# Editing a minibinder against an IrrE N-terminal-like domain

The target is an IrrE N-terminal-like domain-containing protein from Liquorilactobacillus, possibly one domain of a larger chain. Its site spans strands, helices and loops, and is met by helices 2 and 3 of a 63-residue minibinder.

Target sequence: MESLVLNSLLKTAAALGIKVIWTKELAAETPAIIALKQRCIIMNLNWHRRNELIFQLAHEIAHLLFKNIGDEVLYECSYAQRALIEANANSGAIKLLLPFYCEQKEREDANAGEFISIFAIPAHLNEEVFSQMKAYYHL

Starting binder: MSEIEKQVREFIRANYDLDEEEFEDAVEFIMDYIARKGGKLNLKELKDLIKAYQVVISYLEGK

A model of the two together, with the target as the first chain:
């Protein structure tokens, strides 16, 4: 599952003109970084939890894919505005990943905890996953 | 200009030999990151972000 999802995300990025660069030059604690002007995503091969890389990639793609025009003045944003931008990227990442888990499952077989475990989704996003999975099955 | 941006600019000028175009591009890259992730960076994170910028530029200029 993970390699198929990774390949699909990379194809999505390429279709959007986003370049994904894999590097070993960054510290183990440095998550994926988007270079907005250059439309590049820097993925860190030294990241200390390899299973988190897919969600990090989906998160950075979501910044470019779901970016609103009003988001272009970023570094003068309030805490509330920054939190909203990041919440939207997290929500978009979940939206990108859900079909890979859900499309071959009936609602009775779908489990939010399993989806979270497979993609190592941060625990604070549990309710967002549950909400989007319900919406996927029209509940 | 924000206080954080002044600090980023001073750090880059004191520690890296970038021409004006590279300098302004690096500042923009870092300020965009800070805007998305929160307004505080320690020195280790700032050095890592500058390295990330240089990785991007090297990739785009000829890999």
């Amino acid at each position: 599952m993970e390699s198929l999802v990774l390949n699909s995300l990379l194809k999505t990025a390429a279709a959007l003109g986003i370049k994904v660069i894999w590097t070993k030059e960054l510290a183990a604690e440095t998550p994926a970084i988007i270079a907005l002007k250059q439309r590049c995503i820097i993925m860190n091969l030294n990241w200390h939890r390899r299973n988190e890389l897919i969600f990090q990639l989906a998160h950075e793609i979501a910044h470019l894919l779901f970016k609103n025009i009003g988001d272009e003045v970023l570094y003068e944003c309030s805490y509330a505005q920054r939190a909203l931008i990041e919440a939207n990227a997290n929500s978009g990442a979940i939206k990108l990943l859900l079909p890979f888990y859900c499309e071959q499952k009936e609602r009775e077989d779908a489990n939010a905890g399993e989806f979270i475990s497979i993609f190592a989704i941060p625990a604070h996003l549990n309710e967002e996953v549950f909400s989007q999975m319900k919406a996927y099955y029209h509940l | 200009m924000s206080e954080i941006e002044k600090q980023v600019r001073e750090f880059i000028r004191a520690n890296y030999d970038l021409d004006e175009e590279e300098f302004e591009d690096a500042v923009e890259f870092i300020m965009d990151y800070i805007a998305r992730k929160g307004g505080k960076l320690n020195l280790k994170e700032l050095k890592d972000l500058i390295k990330a910028y240089q990785v991007v530029i090297s990739y785009l200029e000829g890999k």

Every structure and outcome here is computed, and none is measured. Each variant is built on, and compared with, the reference: the best design so far, initially the starting binder. Edits always refer to the binder.

## 1. Y59->F

Problem: Does predicted binding get worse or better with Y59->F?

Solution: Most likely neither, so the reference stays. From helix 3, either ring rests against target K19 and I21, suggesting that the tyrosine hydroxyl adds little.

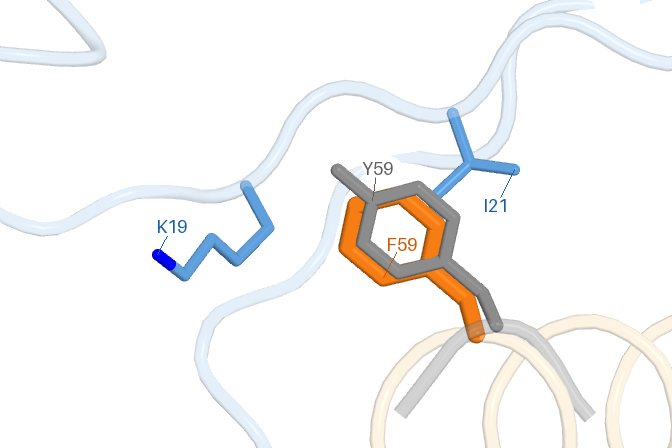
Y59->F beside target K19 and I21, with the old side chain gray, the new one orange and target residues blue. Each close-up shows one of several predicted models, with close polar atoms joined by dashes; the discussion ignores those that don't recur across predictions.

## 2. L60->S

Problem: Does L60->S push predicted affinity up or down?

Solution: Down, a long way. This helix 3 leucine nestles against target K19, Q38 and C40, whereas serine makes no lasting contact. It is probably too short and polar to cover that patch.

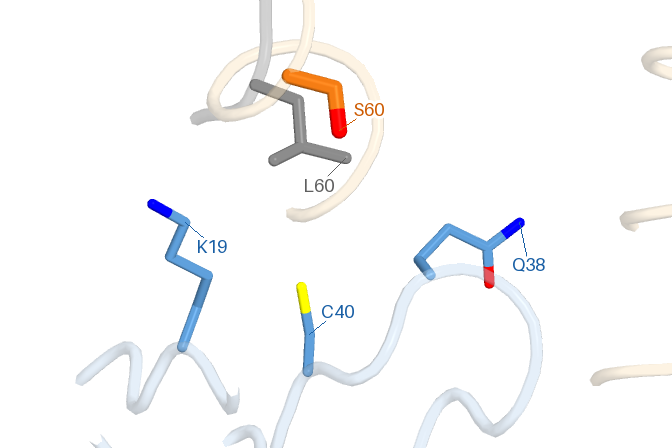
L60->S with target K19, Q38 and C40.

## 3. A52->P

Problem: Is the A52->P variant expected to bind less or more avidly than the reference?

Solution: Far less avidly. Proline keeps alanine's contact with target L26 and adds I33, but other contacts disappear, including binder K44's salt bridge to target E29. Lacking a backbone NH, proline may distort helix 3.

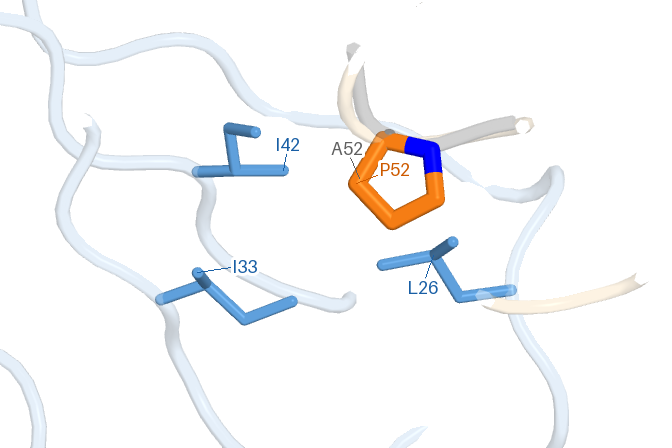
A52->P with target L26, I33 and I42.

## 4. Y59->M

Problem: Could Y59->M cost the binder some of its modelled grip?

Solution: Yes, the grip loosens greatly. Methionine reaches target I21 but not K19, and binder R36 and L49 lose target H63 and I33, respectively. A flexible chain may support lysine's hydrocarbon stem less well than a flat ring.

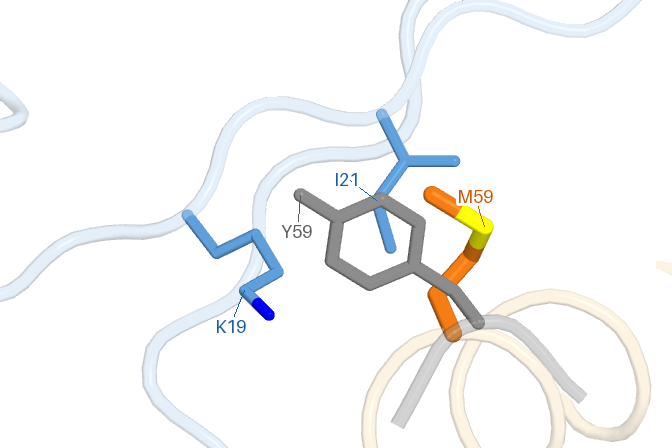
Y59->M with target K19 and I21.

## 5. Y59->F and K63->Q

Problem: Does the variant with Y59->F and K63->Q retain less predicted affinity than the reference?

Solution: No, it holds more and becomes the reference. Phenylalanine preserves the contacts with target K19 and I21. At the binder's tail, glutamine grazes target K19 where lysine had no stable partner, although binder L60 loses that same residue. Since Y59->F alone is neutral, K63->Q probably makes the difference, perhaps by removing repulsion between lysines.

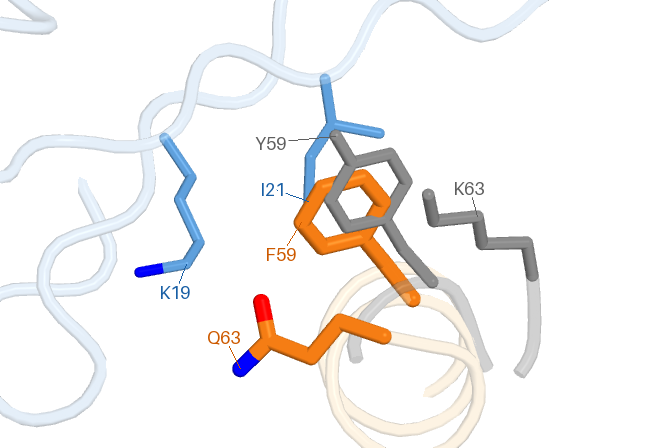
Y59->F and K63->Q with target K19 and I21.

## 6. D32->E and F59->M

Problem: Is binding predicted to get worse or better with D32->E and F59->M?

Solution: Much worse, most likely. On helix 2, aspartate hydrogen-bonds to the backbone of target L74 and Y75, while the longer glutamate only skims that region. Methionine again gives up target K19. Both edits may contribute.

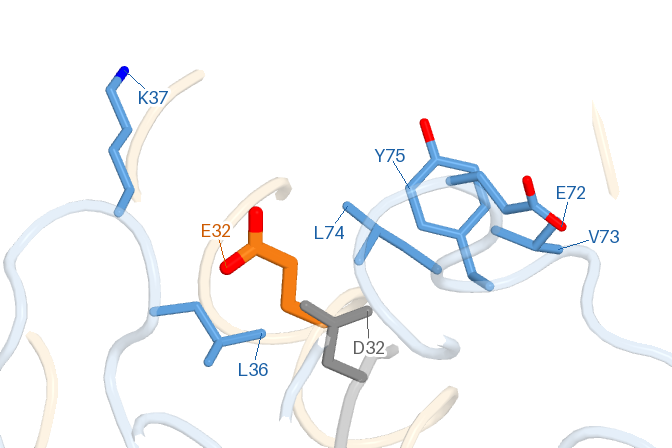
D32->E with target L36, K37, L74 and Y75.

## 7. F59->K

Problem: Does F59->K move computed affinity up or down?

Solution: Sharply down. Lysine keeps target I21 but loses K19. Removing the ring and placing a positive charge near a target lysine could both hurt.

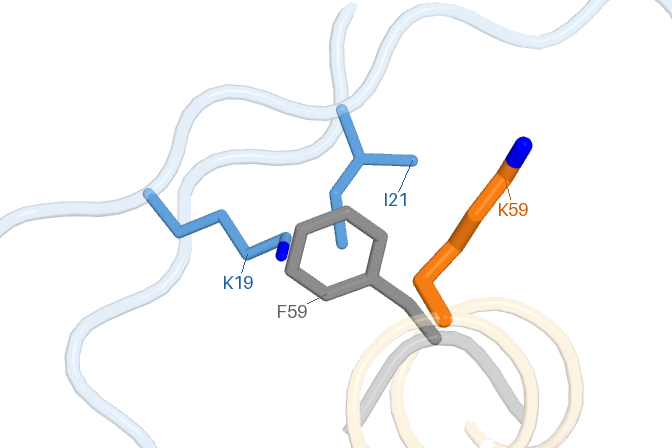
F59->K with target K19 and I21.

## 8. K37->L and F59->L

Problem: With K37->L and F59->L, is the design predicted to bind less or more avidly?

Solution: Much less avidly. On helix 2, position 37 loses its faint contact with target P31. Leucine at 59 meets target I21 but misses K19, hinting that hydrophobicity alone cannot replace a ring, though the two edits are not separated.

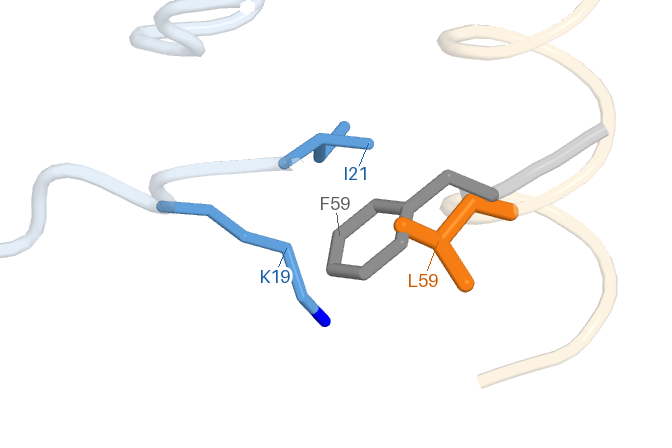
F59->L with target K19 and I21.

## 9. Y53->F

Problem: Could Y53->F cost the binder some of its predicted grip?

Solution: No, the grip tightens, and this becomes the reference. Either ring on helix 3 only brushes target Q38, and binder E28 loses its contact with target V73. The contacts do not explain the gain.

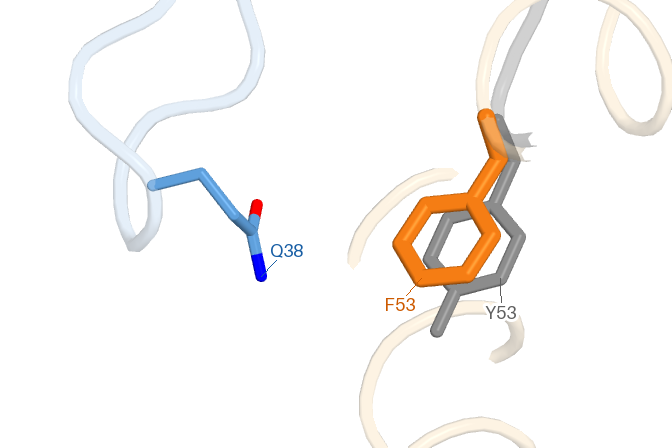
Y53->F with target Q38.

## 10. R36->W

Problem: Does the R36->W variant retain less computed affinity than the reference?

Solution: Yes, it retains less. This helix 2 arginine forms salt bridges with target E60 and E86. Tryptophan spreads across target I34, L36, H63, I69 and L74, but that coverage apparently cannot repay the lost charge pairing.

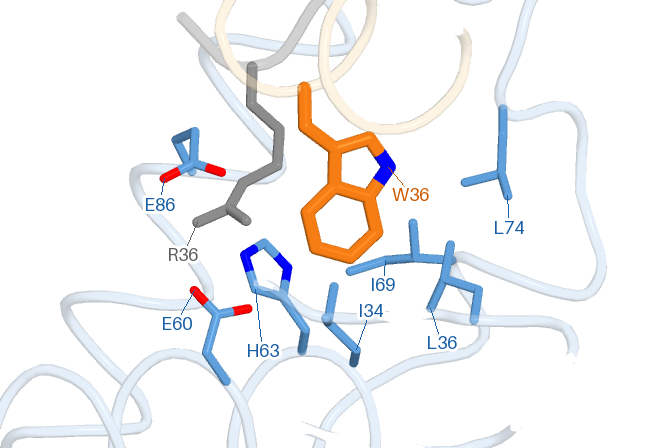
R36->W with target I34, L36, E60, H63, I69, L74 and E86.

## 11. D48->E and V55->I

Problem: Does modelled binding get worse or better with D48->E and V55->I?

Solution: Better, most likely, and both helix 3 edits enter the reference. Glutamate keeps the hydrogen bonds to target T30 and the A27 backbone, while leaning on L26 and T30 instead of L26 and A27. Valine meets only target E25, whereas the larger isoleucine also reaches T23 and L26. Extra reach may suit this stretch, but neither edit can be credited alone.

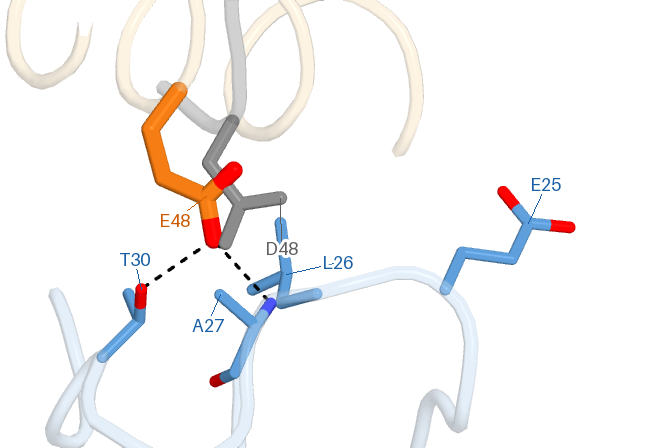
D48->E with target E25, L26, A27 and T30.

## 12. F29->I and Q63->E

Problem: Do F29->I and Q63->E push expected affinity up or down?

Solution: Steeply down. On helix 2, phenylalanine covers target I33 and A35, but isoleucine reaches only A35. Glutamate makes fuller contact with target K19 than glutamine does, so the missing ring seems the likelier cause, though it is not isolated.

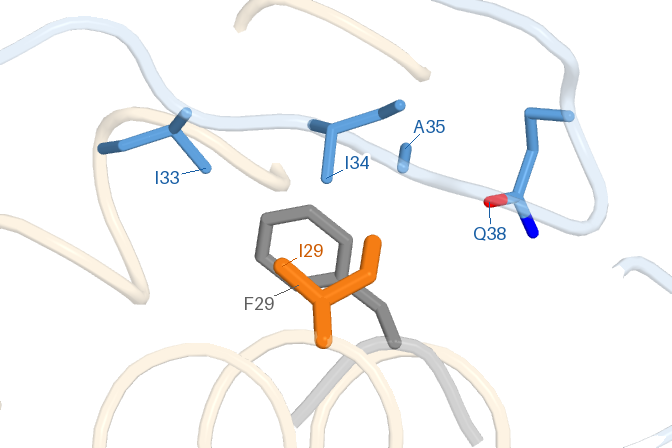
F29->I with target I33, I34, A35 and Q38.

## 13. F53->Y and F59->R

Problem: Is the variant with F53->Y and F59->R expected to bind less or more avidly?

Solution: Far less avidly. Tyrosine still grazes target Q38 but reverses an earlier gain. Arginine keeps target I21 and hydrogen-bonds to the W22 backbone, yet loses K19, which its charge may repel.

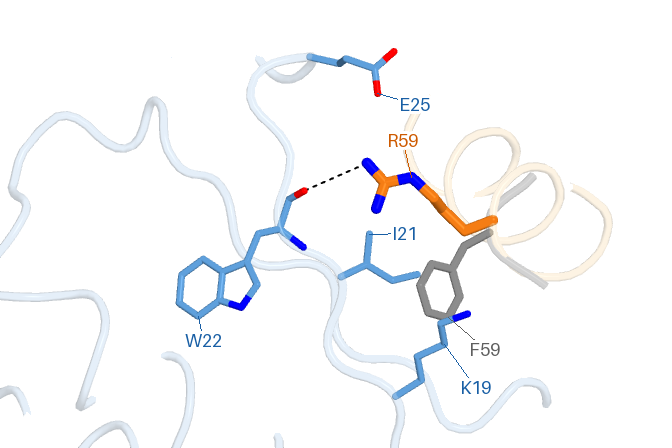
F59->R with target K19, I21, W22 and E25.

## 14. F29->Y and L49->E

Problem: Could F29->Y and L49->E weaken the modelled grip?

Solution: Yes, it loosens drastically. Tyrosine keeps target A35 but loses I33. On helix 3, leucine's light contact with target I33 gives way to a charged group skimming T30 and I33. Either edit may bring too much polarity to a hydrophobic patch.

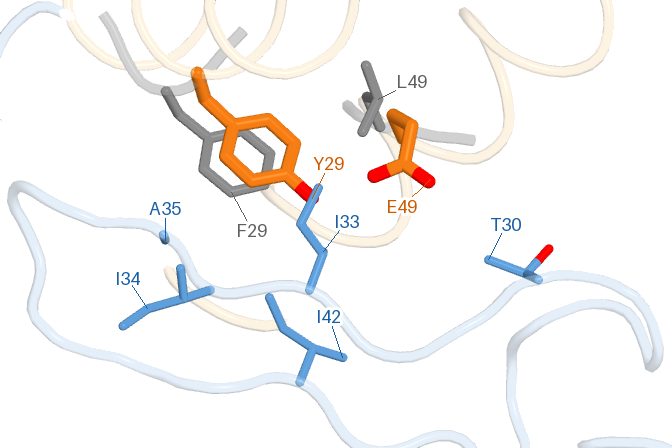
F29->Y and L49->E with target T30, I33, I34, A35 and I42.

## 15. E28->W and F59->W

Problem: Does the variant with E28->W and F59->W retain less predicted affinity?

Solution: Yes, it retains less. At position 28 on helix 2, a salt bridge to target K37 becomes a simple packing contact. Tryptophan at 59 preserves contact with target K19 and I21. The lost charge or the added bulk could be responsible.

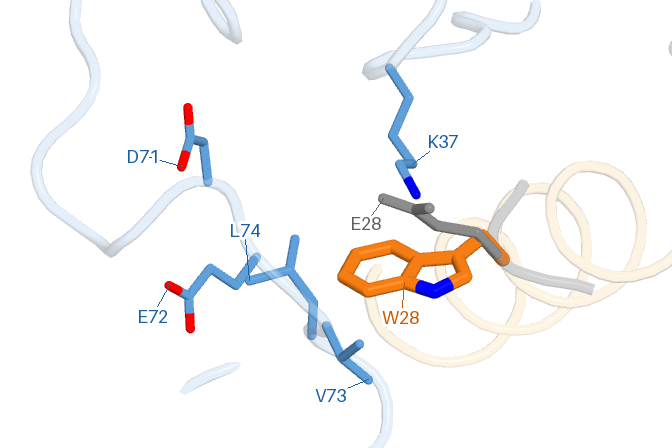
E28->W with target K37 and D71 through L74.

## 16. E28->Y and D32->Y

Problem: Does computed binding get worse or better with E28->Y and D32->Y?

Solution: Most likely neither, so the reference stays. Tyrosine at 28 trades the salt bridge for contacts with target L36, K37 and Y75, plus a hydrogen bond to the E72 backbone. Tyrosine at 32 keeps target L36 and adds I34 and L74. Binder K37 loses its salt bridge to target E86, so gains and losses may cancel.

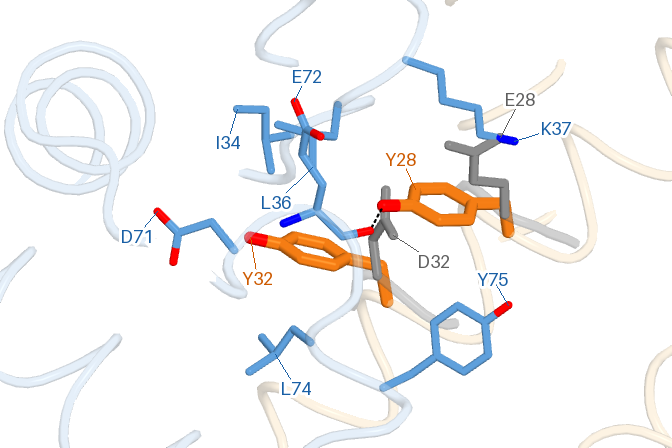
E28->Y and D32->Y with target I34, L36, K37, E72, L74 and Y75.

## What this target wants

The best design is variant 11, which carries D48->E, Y53->F, V55->I, Y59->F and K63->Q. It is predicted to bind far better than the start, with a confidently modelled interface.

Final binder: MSEIEKQVREFIRANYDLDEEEFEDAVEFIMDYIARKGGKLNLKELKELIKAFQIVISFLEGQ

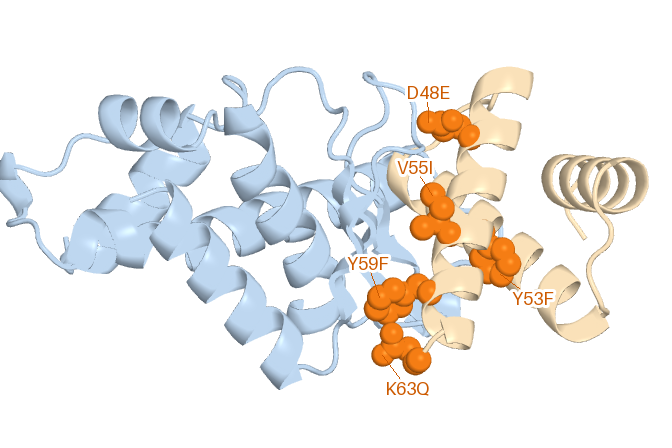
The final complex, with the target pale blue, the binder pale orange and side chains that differ from the start as orange spheres.

On binder helix 3, the predictions favor phenylalanine or tyrosine at 59, against target K19 and I21, and hydrophobic V56 and L60 against target Q38 and C40. They also favor binder E48 and I55 together around target L26, phenylalanine over tyrosine at 53, and probably glutamine over lysine at the tail.

On helix 2, they favor phenylalanine at 29, over target I33 and A35, and arginine over tryptophan at 36. Salt bridges complete the modelled interface: binder D25 and E28 with target K37, binder K37 with target E86, and, from helix 3, binder K44 with target E29.

The predictions argue against proline at binder position 52, serine at 60 and non-aromatic side chains at 59. Less certainly, they also discourage added polarity near target I33.